Editing a nanobody against a rice dirigent protein

A phenylalanine on a loop of the target, a dirigent protein from rice (Oryza), lies beneath two neighbouring isoleucines of the starting nanobody. Around it are greasy side chains and loops rich in asparagine and proline. None of these nanobodies has been made or assayed, so every structure and outcome is a prediction.

Target sequence: MARGLAVMSVLLFVLATTTKADMEGRSRPNALGNSLVPTHLHFYFHDKVTSPSPSAVRVVNPPNNTSLTFLGMVVVMDDPLTERPDPASKLVGHAQGMYVSSDQARIGFLQAMNIVLTAGSYNGSVVIVLGSNHISDIIHEMPILGGTGHFRFARGYAQARTYFLDPNGLDAIVEYNVYVFH

Starting nanobody: QVQLVESGGGSVQAGGSLRLSCAASGQIGGIIAMGWFRQAPGKEREGVAALIIIYGKGYYADSVKGRFTVSLDNAKNTVYLQMNSLKPEDTALYYCAANKNGRLGVFKPEEYDYWGQGTQVTVSA

Structure prediction before any mutation:
């Protein structure tokens, strides 16, 4: 329950409060005022599956079955994040985690990853994404469930848009716009 | 083992439409791409359209772009080729093909491991 109950005013007078739904807080409490204006992160995510130097590795094959959905496939990734779509442009972080084929009717993934920032004002901070990703959608929205460093207790959302699909392989470049309330 | 069975071919007048079907059966898990190829008498087999399954993304030869559409019905494990505004030069034997072995040029026949027997499309003037 929580805590959102503590309306802004008087409870500041009382120290040691604590948070909503599992809550949010003070105390170094939650910075309620700042969560109204998101931090905008923008970068290009490079999923290199079939390149000579792959960044994503299939660790569980889809079962040899009668379906085209890839259900049961697990891929583990450490994908570079760059400032521009060019893979030689400035490296700004890494997306580290997995995507798991988990839809019986179409191609759909549970995507779980840490967006680890290695450049800029938030160098060393992590944003956590866990969401549903249907690759065929024009924009793939996934929630931000937390973070570390500058993004401790963060919430928000990420919007992914496919920038390039290699017609001669499985490599992809995906544009991310990430809106973090912290 | 993958079996591919084409259907939907036939004769139609120029400007008409046909929809080809390619039903996939057997051990079809892990098929990366399914392609449509055609061969007219006296000519080389050429790529027409292809679907990269995991991305749901269709690719088209310039000669058919805007007129043909490839799609997938996951419930039936069937890929379709919708052919609109047909021309006499579209007359050919149309083949469905599937790739499980990895990266390829989507229009390179040598990169496809499994082939159907073909279905005839005849477009009269």
């Amino acid at each position: 329950m929580a805590r959102g109950l503590a309306v802004m005013s008087v409870l500041l007078f009382v120290l040691a409060t604590t948070t909503k739904a599992d809550m949010e807080g003070r105390s170094r409490p939650n910075a309620l005022g700042n969560s109204l204006v998101p931090t905008h992160l923008h970068f290009y995510f490079h999923d290199k599956v079939t390149s000579p130097s792959p960044s994503a590795v299939r660790v569980v094959n889809p079962p040899n079955n009668t379906s085209l959905t890839f259900l049961g496939m697990v891929v583990v990734m450490d994908d570079p994040l760059t400032e521009r779509p060019d893979p030689a442009s400035k490296l700004v972080g890494h997306a580290q985690g997995m995507y798991v084929s988990s839809d019986q009717a179409r191609i759909g993934f549970l995507q779980a990853m840490n967006i680890v920032l290695t450049a800029g004002s938030y160098n060393g901070s992590v944003v956590i994404v866990l969401g549903s990703n249907h690759i065929s959608d024009i924009i793939h929205e996934m929630p931000i469930l937390g973070g570390t460093g500058h993004f401790r207790f963060a919430r928000g959302y990420a919007q992914a848009r496919t920038y390039f699909l290699d017609p001669n392989g499985l490599d992809a470049i995906v544009e991310y716009n990430v809106y973090v309330f912290h | 083992q993958v079996q591919l069975v084409e259907s939907g071919g036939g004769s139609v007048q120029a400007g008409g439409s046909l929809r080809l079907s390619c039903a996939a059966s057997g051990q079809i898990g892990g098929i990366i791409a399914m392609g449509w190829f055609r061969q007219a008498p006296g000519k080389e087999r050429e790529g027409v359209a292809a679907l990269i399954i995991i991305y749901g993304k269709g690719y088209y030869a310039d000669s058919v772009k805007g007129r043909f559409t490839v799609s997938l019905d996951n419930a039936k494990n069937t890929v379709y080729l919708q052919m609109n505004s047909l021309k006499p030069e579209d007359t050919a034997l149309y083949y469905c093909a599937a790739n499980k072995n990895g990266r390829l040029g989507v229009f390179k026949p040598e990169e496809y491991d499994y082939w159907g027997q073909g279905t005839q499309v005849t477009v009269s003037a």

Numbering runs sequentially along each chain, without an antibody scheme. The binder's CDR1 loop follows the target from Asn64 to Leu68, while CDR2 covers that phenylalanine, Phe70, and reaches Leu165 and Leu170. Each candidate is compared with the parent, the best design so far.

The first candidate carries I28L in CDR1, where Ile28 rests on the target's Thr66, Ser67 and Leu68 and forms a backbone hydrogen bond with Asn65. It performs on a par with the parent in silico and is not kept. Leucine preserves the bond but loses Ser67, and elsewhere the binder picks up contacts with the target's Leu165 and Pro167. Either isomer seems to suit this spot.

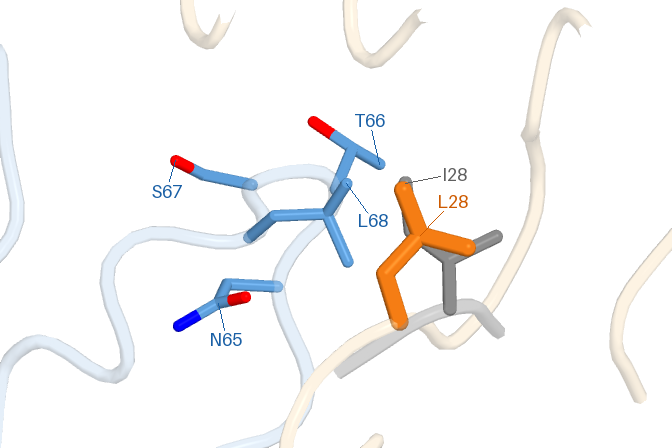
I28L beside target residues Asn65 to Leu68, with the old side chain gray, the new one orange and the target blue. The close-ups each come from a single predicted structure, whose polar contacts are dashed; some don't hold up in repeat predictions, and the text doesn't count them.

Y55H alters a CDR2 tyrosine that touches the target's Ile135, Leu165 and Leu170 and hydrogen-bonds to the Leu170 backbone. This candidate outperforms the parent in silico and replaces it. Histidine keeps both leucines and the hydrogen bond while giving up Ile135. Binder Ile54 gains the target's Met73, and binder Ile28 loses its bond to Asn65. The smaller ring may let CDR2 settle more comfortably.

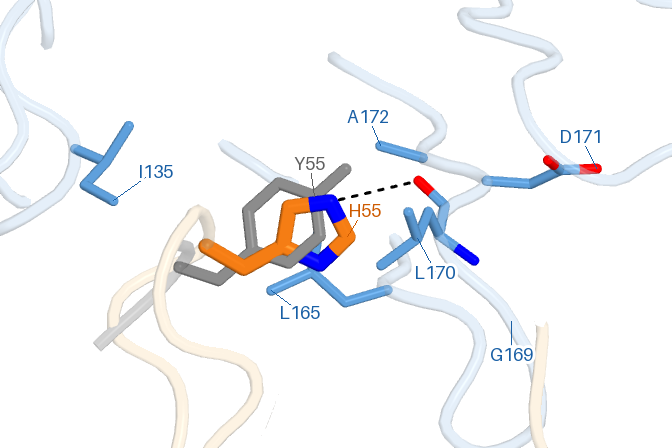
Y55H with the target's Ile135, Leu165 and Leu170.

Next is I31F, at a CDR1 isoleucine lying against the target's Leu68. The candidate underperforms badly in silico, and no reliable binding arrangement emerges. A rigid aromatic ring may be too bulky here.

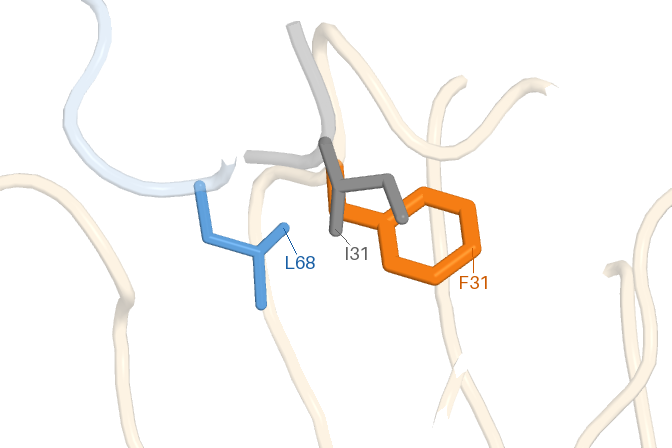
I31F next to the target's Leu68.

One candidate combines I28T, G30S, G56S and V106W. In the parent, Ile28 touches the target's Ser67 and Leu68, and its backbone now bonds with Asn64. The others make only glancing contact with the target: Gly30 with Pro62 and Phe70, Gly56 with Ile135, and Val106 with Pro167 and Asn168. In silico the combination underperforms by a wide margin. The model cannot place it convincingly, and no single edit can be blamed.

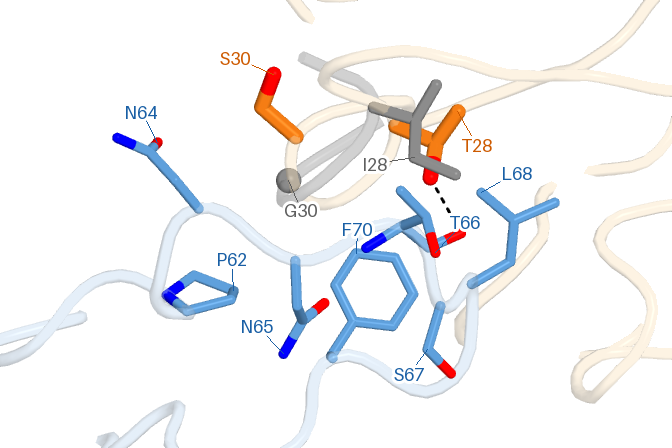
I28T and G30S near the target's Pro62, Asn64, Leu68 and Phe70.

G29R puts a long, charged side chain in CDR1, where Gly29 makes a backbone hydrogen bond with the target's Asn64. It severely underperforms the parent in silico, leaving no trustworthy complex. Close backbone pairing may leave little room for a side chain, or may need a conformation that glycine adopts most easily.

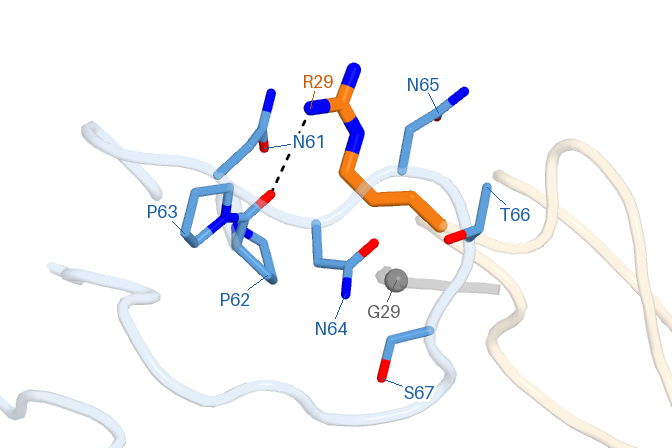
G29R along the target loop from Asn61 to Ser67.

In CDR2, I54L changes the residue nestled against the target's Phe70, Met73 and Phe109. The result in silico is a tie, so the parent stays. Leucine holds Phe70 and Met73 and trades Phe109 for Leu170, suggesting that this greasy patch accepts either shape.

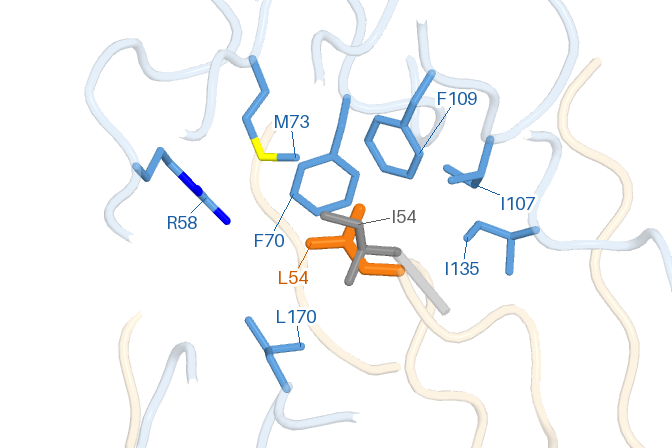
I54L among the target's Phe70, Met73, Phe109 and Leu170.

G29S, I53L, I54F and H55G come together. They replace the binder's glycine that bonds to Asn64, its isoleucine on Leu68 and Phe70, its isoleucine on Phe70, Met73 and Phe109, and its histidine on Leu165 and Leu170. This candidate greatly underperforms in silico and has no dependable docked structure. Crowding at position 29 or 54, or removal of the histidine ring, could each contribute.

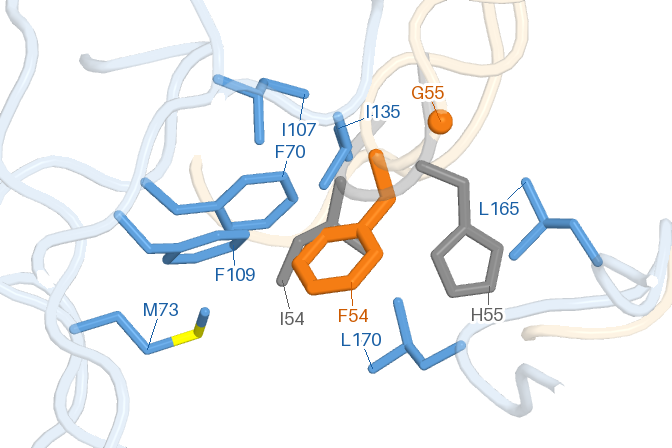
I54F and H55G with the target's Phe70, Phe109, Leu165 and Leu170.

R103E reverses a charge in CDR3, where Arg103 only brushes the target's Asn168. The candidate matches the parent in silico and is set aside. Glutamate finds no lasting partner on the target, so charge here appears to matter little.

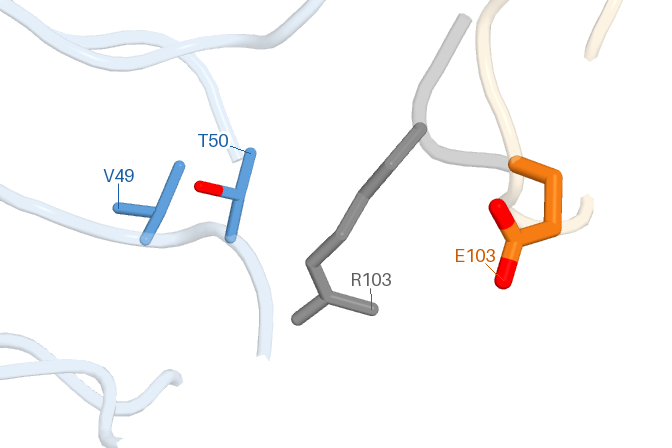
R103E with the target's Val49 and Thr50.

V106A trims another CDR3 residue, one that grazes the target's Pro167 and Asn168. Performance in silico is essentially unchanged, and the parent remains. Alanine grazes the same residues, while binder Ile53 gains the target's Ile107. The valine's extra carbons apparently add little.

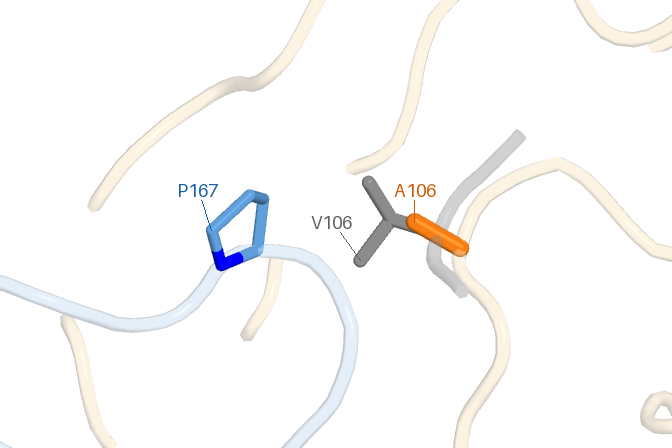
V106A beside the target's Pro167.

I53L now appears alone, at the CDR2 residue that leans on the target's Leu68 and Phe70. It draws level with the parent in silico and is not adopted. Leucine keeps both contacts, and binder Leu104 gains the target's Leu170. By itself, then, this edit does not account for the collapse of the earlier combination containing it.

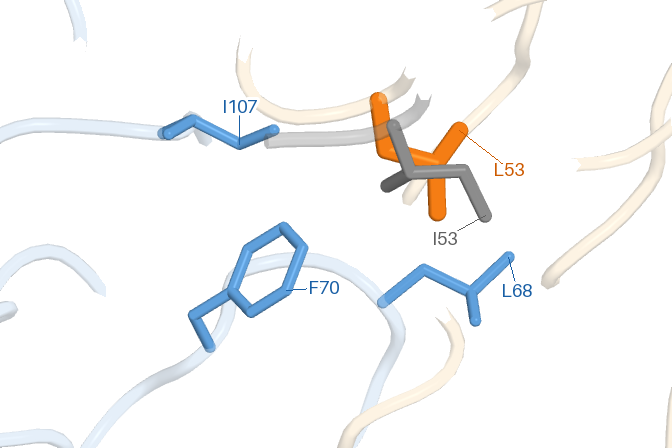
I53L with the target's Leu68, Phe70 and Ile107.

G56L adds a side chain in CDR2, where Gly56 scarcely reaches the target's Ile135. The candidate outperforms in silico and becomes the parent. Leu56 lies against the target's Ile107, Ile135 and Ser136, probably covering hydrophobic surface that glycine leaves bare. Unlike Gly29, this glycine has usable space beside it.

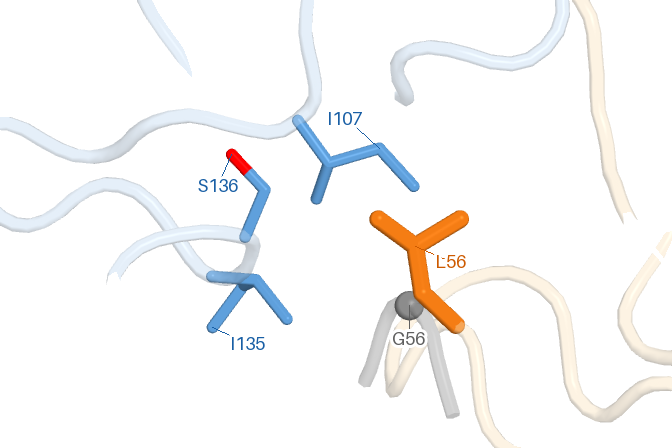
G56L with the target's Ile107, Ile135 and Ser136.

I32E places an acid in CDR1, replacing an isoleucine in faint contact with the target's Leu170. It outperforms the parent in silico and is carried forward. Glu32 forms a salt bridge with Arg58 on a target strand, and binder Ile52 gains the target's Pro167. The likely benefit is that an underused hydrophobic residue gives way to a charge with an opposite partner in reach.

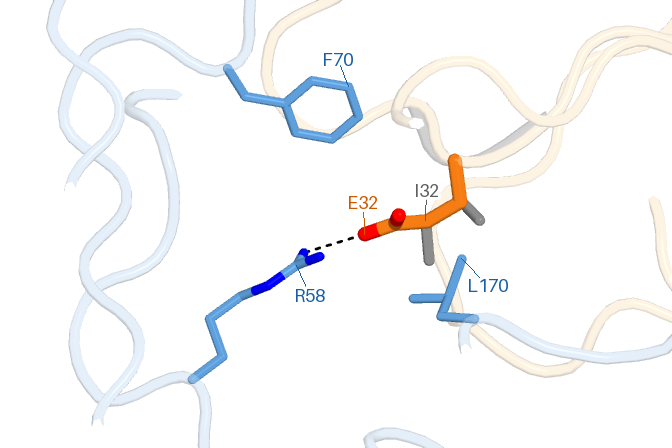
I32E with the target's Arg58, Phe70 and Leu170.

Another candidate joins G30Q in CDR1 to L104I, G105A and V106P in CDR3. In the parent, Leu104 sits on the target's Gly169 and Leu170, while Gly30, Gly105 and Val106 just skim Pro62, Asn168 and Pro167, respectively. Together the edits outperform in silico, and all four enter the parent.

Gln30 hydrogen-bonds to the backbone of the target's Pro62 and lies against Pro62 and Asn64. Ile104 adds Asn168 to the leucine's contacts, Pro106 settles onto Pro167, and Ala105 remains marginal. The binder's framework Asn74 also gains a hydrogen bond to the Leu68 backbone. Firmer contact at both loops plausibly explains the gain, though no edit can be credited separately.

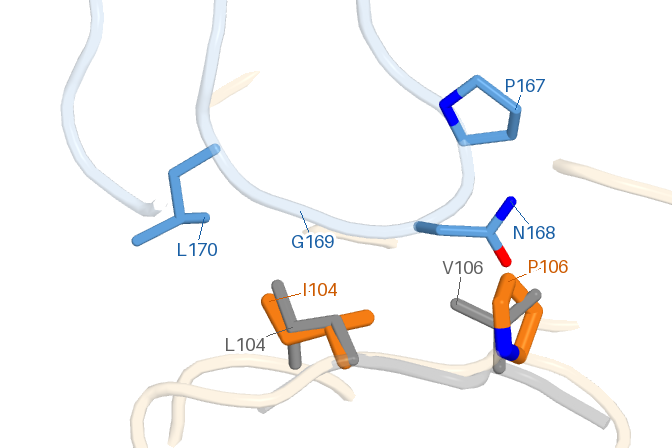
L104I and V106P along the target loop from Pro167 to Leu170.

G26A adds a methyl group to a CDR1 glycine that hardly meets the target's Asn64. In silico, the candidate underperforms the parent heavily. Alanine makes no stable target contact, and losses appear elsewhere: binder Asn77 leaves Leu68, Lys100 loses a hydrogen bond to Asn64, and Ile104 leaves Gly169. Such scattered effects suggest that the glycine helps set the loop's shape.

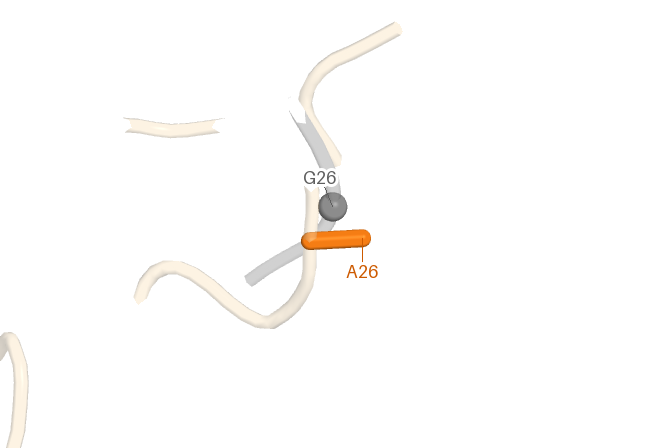
G26A, with no target residue close enough to be drawn.

I104E introduces an acid where CDR3's Ile104 covers the target's Asn168, Gly169 and Leu170. It underperforms in silico and is dropped. Glutamate only grazes Pro167 and Asn168, while binder Ile52 and Pro106 lose Pro167 and Ile53 loses Leu68. Unlike Glu32, this acid forms no salt bridge, so it probably sacrifices packing for nothing in return.

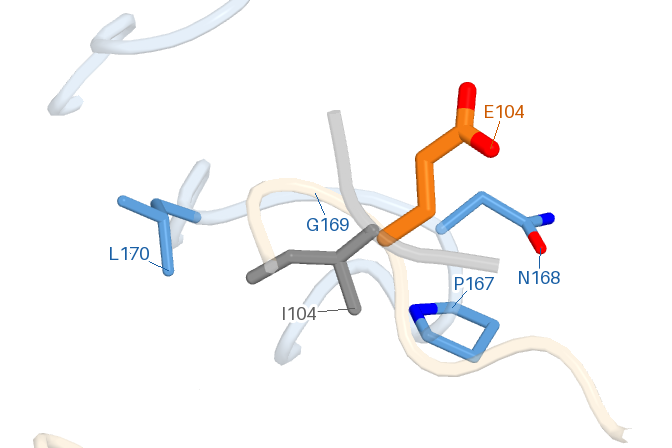
I104E beside the target's Pro167, Asn168, Gly169 and Leu170.

G26V, G29A, I52L and P106I are tried as a set. The parent's Gly26 lightly touches the target's Asn64, Gly29 makes backbone bonds with Asn64 and Thr66, and Ile52 and Pro106 both rest on Pro167. The set underperforms drastically in silico, with no credible complex. Both glycine positions have fared poorly under single edits, making them suspects, but the cause is not isolated.

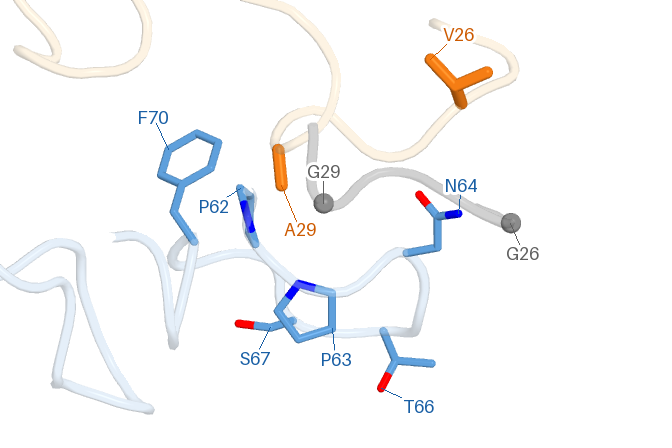
G29A and G26V near the target's Pro62, Asn64 and Thr66.

The best design overall carries G30Q, I32E, Y55H, G56L, L104I, G105A and V106P. It far outperforms the starting nanobody in silico, and its interface is predicted with confidence.

Final nanobody: QVQLVESGGGSVQAGGSLRLSCAASGQIGQIEAMGWFRQAPGKEREGVAALIIIHLKGYYADSVKGRFTVSLDNAKNTVYLQMNSLKPEDTALYYCAANKNGRIAPFKPEEYDYWGQGTQVTVSA

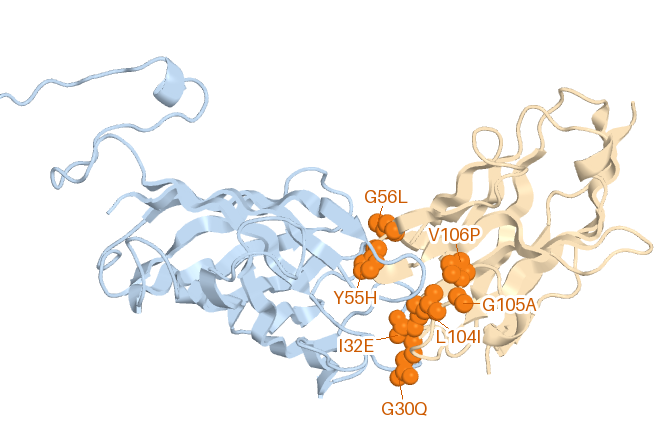
The whole final complex, with the target pale blue, the binder pale orange and side chains that differ from the start as orange spheres.

For this target, the predictions favor a CDR1 whose backbone pairs with the Asn64 loop through binder positions 28 and 29, with glycine retained at 26 and 29 and glutamate at 32 facing the target's Arg58. They favor medium-sized aliphatic side chains over the target's Leu68, Phe70 and Met73: isoleucine at binder position 31, and isoleucine or leucine at 28, 53 and 54. Histidine at 55 suits the target's Leu165 and Leu170, and leucine at 56 covers its Ile107 and Ile135. CDR3 does best with a hydrophobic residue at 104 against the target's Gly169 and Leu170, while Gln30, Ala105 and Pro106 in the binder are supported only as a group with Ile104. The predictions argue against side chains at 26 or 29, a bulky ring at 31, and an unpartnered acid at 104.